The target is a VOC family protein from Pseudoalteromonas; the sequence shown may be one domain of it.

Target: MSNPFHLSLVVPELRLSEEFYVNFLGCKKGRDTGKWIDIIFFGHQLTLHQETETMKAQSIDHFGVILEKAEWLSIIQKVEVDTLPFVLPPNEKTNDDNSESGKFIINDPAGNLIEFKFYKKSPLIIVS

The starting binder is an antibody Fv, with residues numbered sequentially along each chain: VH: QVQLQESGAEVMKPGASVKISCKATGYTPTGPRIEWMKQRPGGGLEYIGEIDFEEGKTYYNEKFKGKATFTADTSSNTAYMQLSSLTSEDSAVYYCARGLFALEYWGQGTTLTVSS VL: DIELTQSPATLSVTPGDSVSLSCRASQSVRQFLHWYQQKSHEPPRLLIKYGTTLLSGIPSRFSGSGSGTDFTLSINSVETEDFGMYFCGQQFRSPKTFGGGTKLEIK

Predicted starting complex, target first:
């Protein structure tokens, strides 16, 4: 049994962020209160809150998800078809053990950095 | 490959109501949303609001609340905008448009003339 | 509401001239500013999205620059088909808004 990750973000315009995660990335929406919404972000809970005078965004470095390579490539195709700029263009490398990995980074509408990665051979699980 | 077809030009008297349609055809991965804009002669574009075909959710620019009402018929992929209590200020070309973050697909426009 | 101020209101040029059109936002719209061309009796046509990204099929003489509050549309060597109205529009915050436009006309 795994426990899903939870991340909460405050965003300038909730509707614009919803369009990015739901309509562009294809994530499903969970609860929706009008003031905040849950995004089912690749099996995890991403909660987006509308910015207010008393609720402001906090800066984070980046977040992301590790995907199977096929899904990683499909996100790249969506980004390229829409011509959304990459922050870090897709790059792949072959490690010493002939395993492959890859990553790219894009912005969401609020300016958050989202890193999408794949590993052909997953790193060891740190916790079981 | 997305096409937006609006209903034809309308000539109306003050105080009447009019309903403009926008039929969407073609596949779009950008979602089921239709946006409405007003353009007066020689003027700029004003965003009226939008409707989501699947959820029926609407958003209205505060300036147009009470003037515009959106509905949709998902079986025919047609969005509707009703303008009520028409005045000469409502004489304009009305566009429907579609796009994720930018308005990539536009209807041909519906000219509304309100005169006595 | 985010106000978009376009300048100049009218730009009179001879084909072959290079021009720049300005759009300034009253507050940051990040990259969510887009440029549209509108010819007489036609709907607007999207030219540039995200401030800088040229749509497929738009001539390479068009380019966009800027982010945040200050945006520029540039046309290198204007052609006769380029005359018309140019609008910027933002979709960063509700309500979505447009600039007043710049009319590009023949001198």
């Amino acid at each position: 049994m795994s426990n899903p990750f939870h991340l909460s973000l405050v965003v300038p315009e909730l509707r614009l962020s919803e369009e990015f995660y739901v309509n562009f990335l294809g994530c499903k929406k969970g609860r929706d209160t009008g003031k905040w919404i849950d995004i089912i972000f690749f099996g995890h809970q991403l909660t987006l809150h509308q910015e207010t005078e008393t609720m402001k965004a906090q800066s984070i470095d980046h977040f992301g998800v590790i995907l199977e390579k096929a899904e990683w490539l499909s996100i790249i195709q969506k980004v390229e078809v829409d011509t959304l700029p990459f922050v870090l263009p897709p790059n792949e490398k072959t490690n010493d053990d002939n395993s492959e990995s890859g990553k790219f980074i894009i912005n969401d509408p609020a300016g958050n950095l989202i890193e999408f990665k794949f590993y052909k051979k997953s790193p060891l699980i740190i916790v079981s | 490959q997305v096409q937006l077809q609006e209903s034809g030009a309308e000539v109306m008297k003050p105080g009447a109501s009019v309903k403009i349609s926008c039929k969407a055809t073609g596949y779009t991965p950008t979602g089921p949303r239709i946006e409405w804009m007003k353009q007066r002669p020689g003027g700029g574009l004003e965003y009226i609001g939008e409707i989501d075909f699947e959820e029926g959710k609407t958003y209205y620019n505060e300036k147009f609340k009470g003037k515009a009402t959106f509905t949709a018929d998902t079986s025919s992929n047609t969005a509707y905008m009703q303008l009520s209590s028409l005045t000469s200020e409502d004489s304009a070309v009305y566009y429907c448009a579609r796009g994720l973050f930018a308005l990539e697909y536009w209807g041909q426009g519906t000219t509304l003339t309100v005169s006595s | 509401d985010i106000e978009l101020t376009q300048s100049p209101a009218t730009l009179s040029v001879t084909p072959g001239d290079s021009v720049s059109l300005s759009c300034r936002a009253s507050q940051s719209v990040r990259q969510f500013l887009h440029w549209y061309q509108q010819k007489s009796h036609e709907p607007p046509r999207l030219l540039i999205k995200y401030g800088t990204t040229l749509l497929s099929g738009i001539p390479s003489r068009f380019s966009g620059s800027g982010s945040g509050t200050d945006f520029t549309l540039s046309i290198n060597s204007v052609e006769t088909e380029d005359f018309g109205m140019y609008f910027c529009g933002q979709q960063f915050r509700s309500p979505k808004t447009f600039g007043g436009g710049t009319k590009l006309e023949i001198k």

A structure prediction model generates every structure and binding outcome described here; none is measured.

The first mutant carries one change in CDR-L1, VL Phe32Trp, and is predicted to strengthen binding, so it becomes the parent. Phe32 packs on target Pro109; Trp32 keeps that contact and also reaches target Leu16, probably because its aromatic surface is larger. Elsewhere, the VH Phe101 backbone gains a hydrogen bond to target Glu19, and the side chains of VL Thr53 and VL Ser94 gain hydrogen bonds to the target Thr83 backbone and to target Glu13.

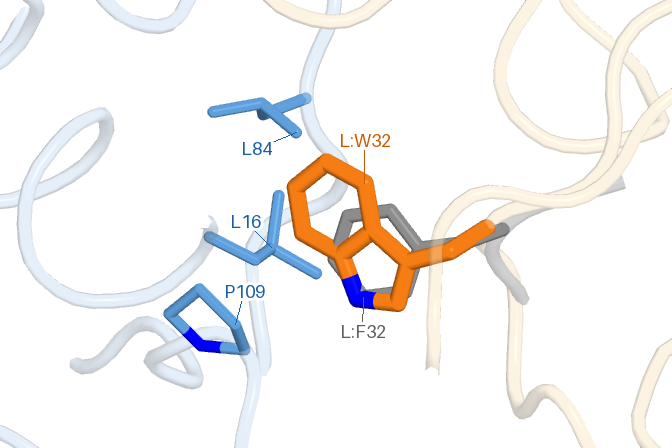
VL Phe32Trp near target Leu16, Leu84 and Pro109, with the old side chain in gray, the new one in orange and the target's residues in blue. Throughout, dashed lines are the polar contacts of just the one model drawn; some don't hold up in repeat predictions, and the text doesn't count them.

Two changes are made together in the third CDRs, VH Leu100Arg and VL Phe92His. This mutant ranks below the parent, which stays in place. Arg100 still packs on target Glu19 and Phe24 and adds a salt bridge with Glu19 and a hydrogen bond to the Asn23 backbone. His92 still packs on target Pro12. However, the hydrogen bonds from the VH Phe101 backbone to Glu19 and from VL Thr53 to the Thr83 backbone disappear. The new polar contacts may not repay those losses, and the two changes cannot be separated.

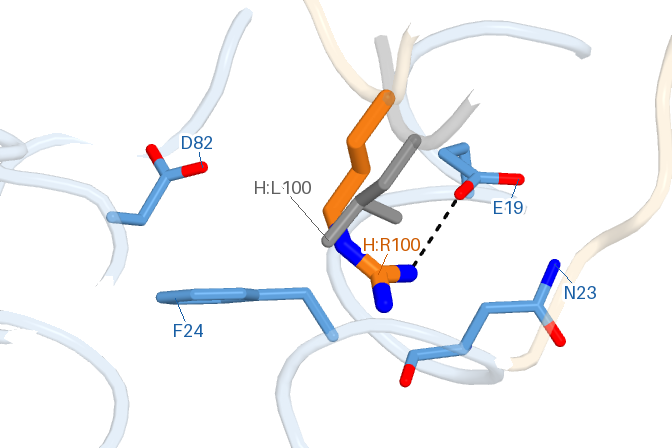
VH Leu100Arg near target Glu19, Asn23, Phe24 and Asp82.

Another mutant combines VH Arg33Tyr in CDR-H1, VH Phe101Leu and VH Glu104Lys in CDR-H3, and VL Arg30Leu in CDR-L1. The predicted effect is positive, and all four changes pass into the new parent. Arg33 pairs with target Glu19 but also sits close to target Arg15, a like charge. Tyr33 gives up the salt bridge, packs on Arg15 and Glu18, and hydrogen-bonds to Glu18; removing the repulsion plausibly helps. Leu101 keeps its backbone hydrogen bond to Glu19 and its packing on Glu19, Phe20 and Phe24, though it leaves Leu16. Leu30 has only slight contact with the target, and residue 104 has no steady contact before or after. The gain belongs to the group.

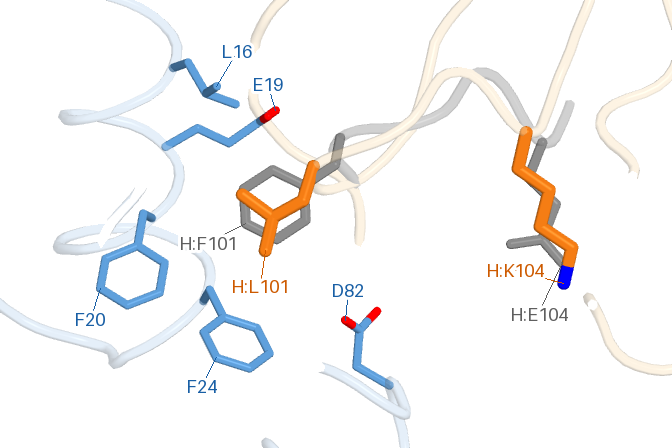
VH Phe101Leu and VH Glu104Lys near target Leu16, Glu19, Phe20, Phe24 and Asp82.

With VH Tyr33Ile, VH Tyr59Trp (CDR-H2), VH Leu101Tyr and VL Leu30Ser, the mutant is predicted to weaken binding severely, and the parent is retained. Ile33 packs on target Glu19 but loses the contacts with Arg15 and Glu18, including the hydrogen bond, which its hydrocarbon side chain cannot make. Tyr101 shifts to Phe20 and Pro109, without the backbone hydrogen bond to Glu19. Trp59 does pack on Arg15, while Ser30 meets little of the target. No single change can be blamed.

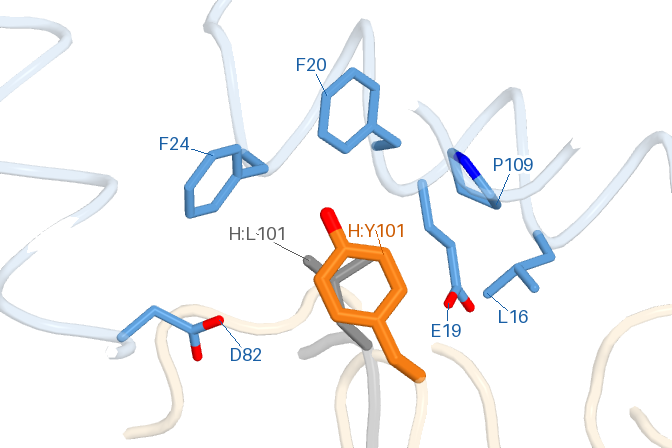
VH Leu101Tyr near target Leu16, Glu19, Phe20, Phe24, Asp82 and Pro109.

The changes VH Pro32Tyr (CDR-H1), VH Glu55Arg (CDR-H2), VL Leu30Phe and VL Phe92Gly come together in a mutant that scores below the parent and is not carried forward. Glu55 forms a salt bridge with target Lys29; Arg55 places a like charge there instead, a likely contributor to the loss. Gly92 has no side chain to pack on target Pro12 and Ala110 as Phe92 does. Phe30 gains packing on Asn107 and Gly111, whereas Tyr32 finds no steady contact. The salt bridge between VH Lys57 and target Asp32 is also lost.

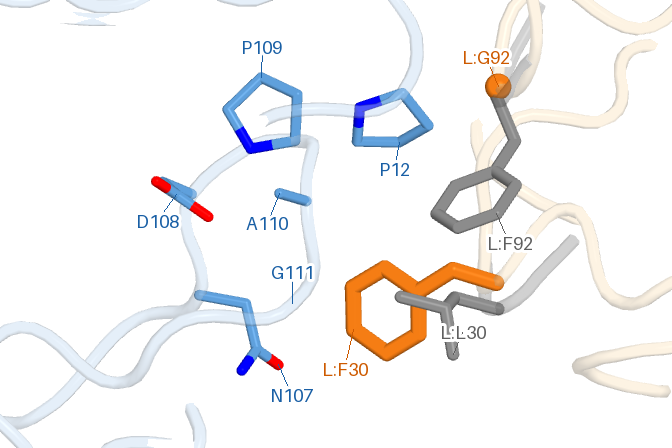
VL Leu30Phe and VL Phe92Gly near target Pro12, Asn107, Asp108, Pro109, Ala110 and Gly111.

A further mutant has VH Tyr33Gln and, in the light chain, Thr53His in CDR-L2 with Arg93Trp and Ser94Asn in CDR-L3. It is predicted to destabilize the complex strongly, leaving the parent unchanged. The model cannot place this mutant reliably, so its new contacts cannot be read. In the parent, Tyr33 holds target Arg15 and Glu18, Thr53 bonds to the Thr83 backbone, and Arg93 forms a salt bridge with Glu51. Trp93 has no charge with which to keep that salt bridge, but how much this matters within the group is unknown.

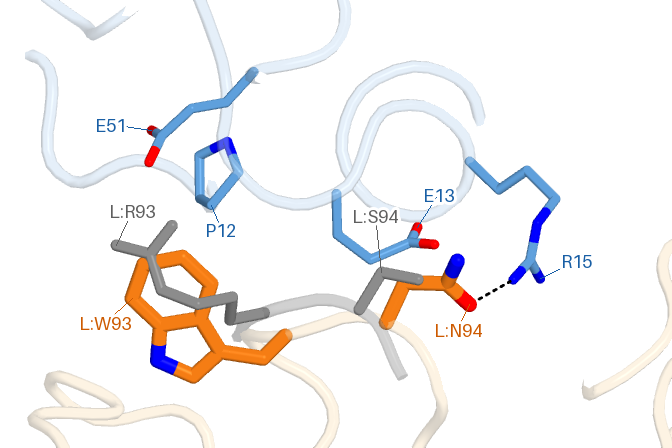
VL Arg93Trp and VL Ser94Asn near target Pro12, Glu13, Arg15 and Glu51.

VH Lys57Arg in CDR-H2 is paired with VL Gln31Ile in CDR-L1. The pair ranks higher than the parent and replaces it. Arg57 keeps the salt bridge, packing and backbone hydrogen bond that Lys57 makes at target Asp32, despite sitting close to Lys29, a like charge. Ile31 packs on target Pro85, where Gln31 has only a glancing contact with Asn107; a nonpolar side chain plausibly suits the proline better. VL Tyr50 leaves Pro85 in exchange. Neither change is tested alone.

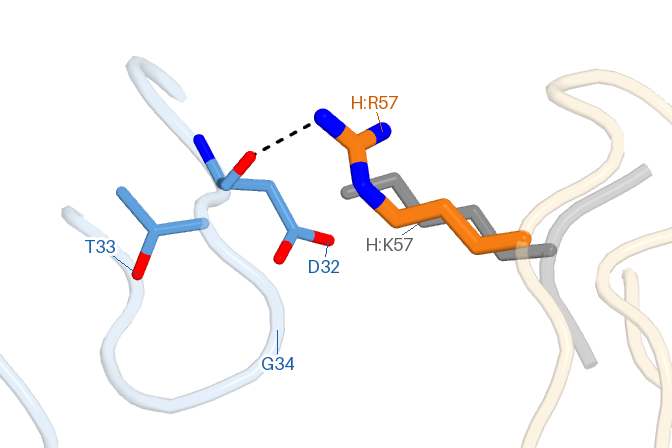
VH Lys57Arg near target Asp32, Thr33 and Gly34.

When VH Gly31Leu (CDR-H1), VH Tyr59Arg, VL Tyr50Phe and VL Thr53Gln are combined, the mutant scores level with the parent, which is kept. Phe50 lacks the hydroxyl of Tyr50 and loses the hydrogen bond to target Asp82, though it still packs on Leu84 and now on Thr83. Gln53 packs on Thr83 without the backbone hydrogen bond. Arg59 still packs on Arg15 despite the like charge, and Leu31 makes no steady contact. The salt bridge from VL Lys49 to Asp82 also goes, and the contacts do not show what offsets these losses.

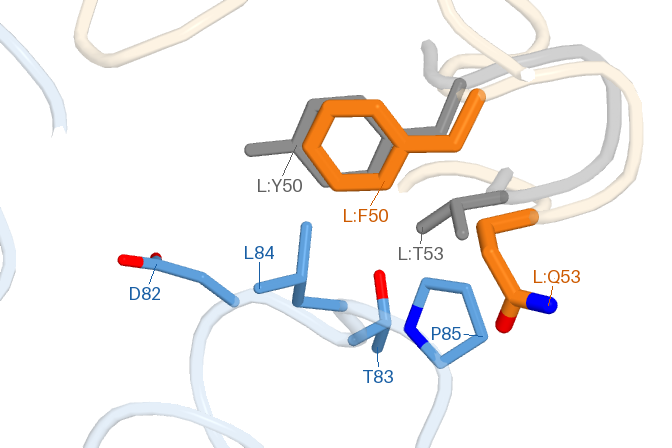
VL Tyr50Phe and VL Thr53Gln near target Asp82, Thr83, Leu84 and Pro85.

VH Gly31Met is tested alone, and its predicted effect is neutral; the parent remains. Gly31 lies at the edge of the interface, with slight contact to target Glu19 and Asn23. Met31 makes no steady contact despite its longer side chain, which fits the lack of any clear effect.

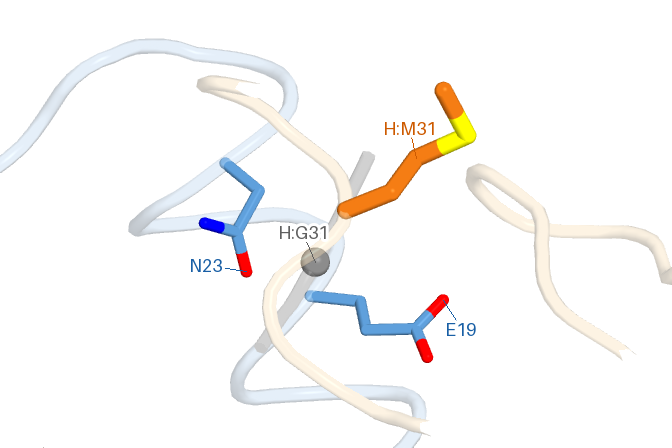
VH Gly31Met near target Glu19 and Asn23.

One mutant joins VH Tyr33Leu and VH Leu101Asp to VL Tyr50Ser and VL Ser94Phe. It ranks far below the parent and is set aside. Its placement is unreliable, so only the parent's contacts can guide an explanation. There, Leu101 packs on target Glu19, Phe20 and Phe24, Tyr33 holds Arg15 and Glu18, and Tyr50 engages Asp82 and Leu84. Asp101 would bring a negative charge to a site containing Glu19 and two phenylalanines, a probable mismatch, but the other changes may contribute as much.

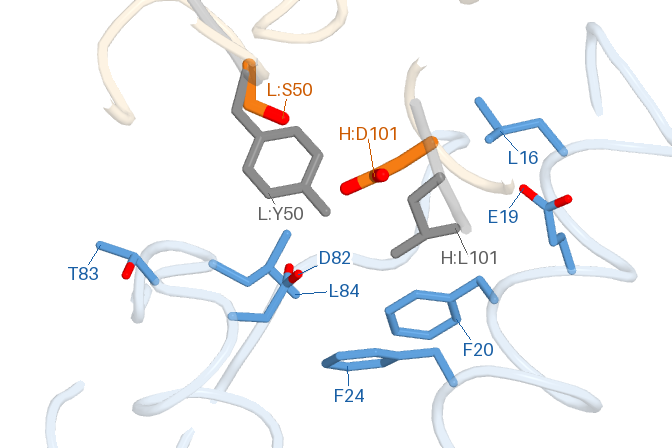
VH Leu101Asp and VL Tyr50Ser, laid onto the parent's pose, near target Leu16, Glu19, Phe20, Phe24, Asp82, Thr83 and Leu84.

The group VH Tyr33Lys, VH Asp52Phe (CDR-H2), VH Leu101Asn and VL Tyr50Asp gives a mutant predicted to weaken binding greatly, so the parent stands. Again the model offers no dependable placement. Tyr50 hydrogen-bonds to target Asp82 in the parent; Asp50 would set acid against acid, a plausible source of repulsion. Asn101 replaces a nonpolar side chain with a polar one, and Lys33 brings positive charge back near Arg15. The result does not rank these changes.

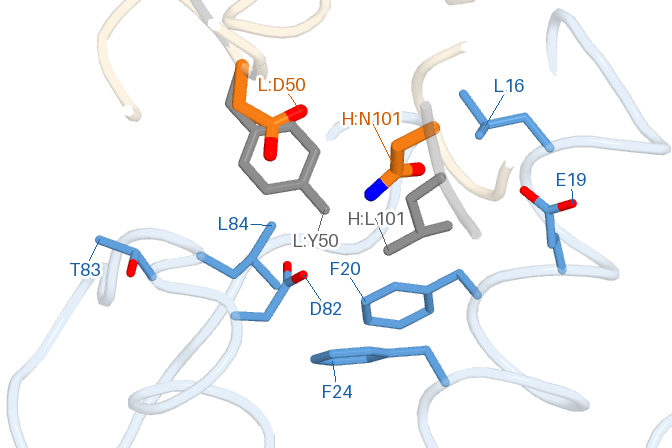
VH Leu101Asn and VL Tyr50Asp, laid onto the parent's pose, near target Leu16, Glu19, Phe20, Phe24, Asp82, Thr83 and Leu84.

VH Tyr59Trp and VH Leu101Glu form a smaller combination. The predicted effect is strongly negative, and the parent is unchanged. No trustworthy placement emerges, so the new contacts are unknown. Glu101 would stand where Leu101 packs beside target Glu19, and repulsion between the two acids is a reasonable suspicion. Trp59 replaces a tyrosine that packs on Arg15, and its share remains open.

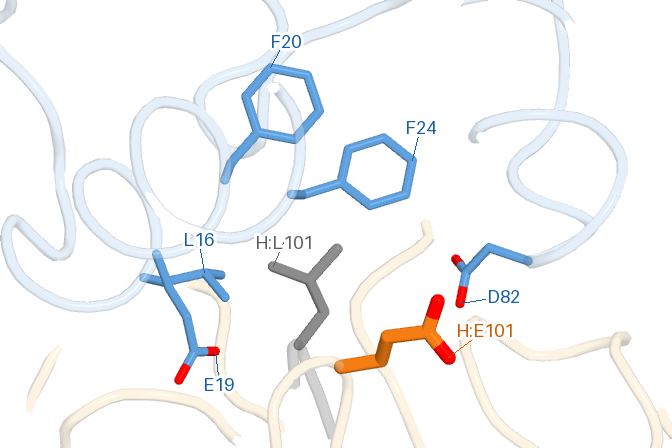
VH Leu101Glu, laid onto the parent's pose, near target Leu16, Glu19, Phe20, Phe24 and Asp82.

A mutant with VH Gly56Leu in CDR-H2 and VL Thr53Lys in CDR-L2 is predicted to bind about as well as the parent, which is retained. Residue 56 has no steady target contact as either glycine or leucine. Lys53 loses the hydrogen bond to the target Thr83 backbone but still packs on Thr83, and that remaining contact may be enough here.

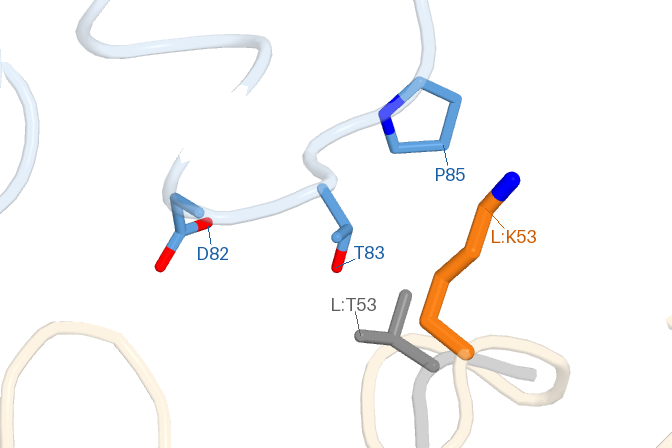
VL Thr53Lys near target Asp82, Thr83 and Pro85.

The combination of VH Pro32Ile, VH Arg57Gln, VH Leu100Tyr and VL Phe92Gln scores below the parent and is not adopted. Several contacts are gained: Ile32 packs on target Glu18, Glu19, Val22 and Asn23, and Tyr100 and Gln92 hydrogen-bond to the backbones of Asn23 and Pro109. Against this, neutral Gln57 cannot keep the salt bridge with Asp32, a likely part of the cost. The VH Leu101 backbone also loses its hydrogen bond to Glu19, while that of Ile32 gains one.

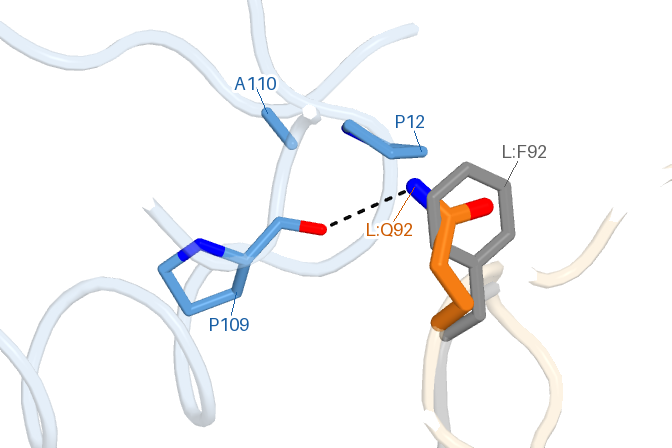
VL Phe92Gln near target Pro12, Pro109 and Ala110.

VH Glu50Leu (CDR-H2), VH Leu101Glu, VL Leu30Ile and VL Thr53Glu together are predicted to destabilize the complex severely; the parent stays. The placement is too uncertain to interpret. In the parent, Glu50 packs on target Arg15, a partner of opposite charge that Leu50 cannot match electrostatically. Glu101 again brings an acid towards Glu19, so the cause remains shared.

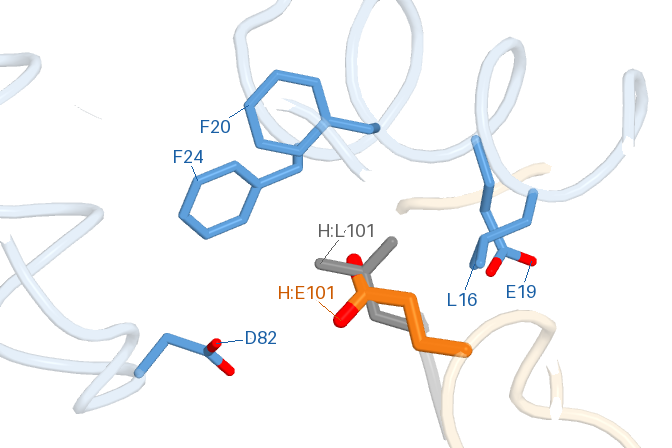
VH Leu101Glu, laid onto the parent's pose, near target Leu16, Glu19, Phe20, Phe24 and Asp82.

VH Tyr59Gln, VH Leu100Pro, VL Ile31Val and VL Phe92His make up a mutant that ranks far below the parent and is not carried forward. Pro100 only grazes target Glu19, whereas Leu100 packs on Glu19 and Asn23. Gln59 trades packing on Arg15 for a hydrogen bond to Glu13, and the smaller Val31 loses steady contact with Pro85. His92 hydrogen-bonds to the Pro109 backbone but leaves Pro12. Reduced packing is a plausible common thread.

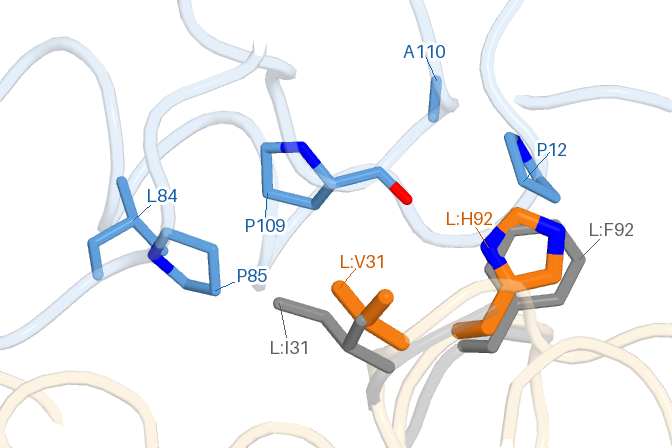
VL Phe92His and VL Ile31Val near target Pro12, Leu84, Pro85, Pro109 and Ala110.

The best design overall is the mutant that introduces VH Lys57Arg and VL Gln31Ile, on top of VL Phe32Trp and the group VH Arg33Tyr, VH Phe101Leu, VH Glu104Lys and VL Arg30Leu. It is predicted to bind far more strongly than the start.

Best design: VH: QVQLQESGAEVMKPGASVKISCKATGYTPTGPYIEWMKQRPGGGLEYIGEIDFEEGRTYYNEKFKGKATFTADTSSNTAYMQLSSLTSEDSAVYYCARGLLALKYWGQGTTLTVSS VL: DIELTQSPATLSVTPGDSVSLSCRASQSVLIWLHWYQQKSHEPPRLLIKYGTTLLSGIPSRFSGSGSGTDFTLSINSVETEDFGMYFCGQQFRSPKTFGGGTKLEIK

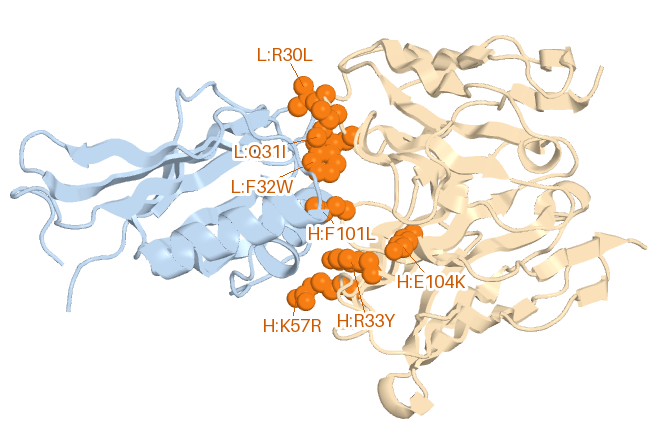
The whole final complex, with the target in pale blue, the binder in pale orange and the side chains that differ from the start as orange spheres.

For this target, the predictions favor a binder that combines nonpolar packing with well-matched charges. VL Trp32 has the clearest support, because it improves on phenylalanine as a lone change. At VH 101 they favor leucine beside target Glu19, Phe20 and Phe24; tyrosine, aspartate, asparagine and glutamate all appear in strongly weakened mutants, though never alone. VH 33 seems to want tyrosine, which can both pack and hydrogen-bond near Arg15 and Glu18. VH Leu100 and VL Phe92 are also best kept, since every replacement falls in a weaker group, even where new hydrogen bonds form.

Charge should answer charge: a basic residue at VH 57 for target Asp32, Glu55 in VH for Lys29, and Arg93 in VL for Glu51. At VL 50, tyrosine or perhaps phenylalanine looks suitable, while serine and aspartate accompany large losses. VL 53 accepts glutamine or lysine in neutral combinations, and VH 31 tolerates methionine. The main things to avoid are acids facing Glu19 or Asp82, basic residues facing Lys29, and polar contacts bought at the expense of established packing.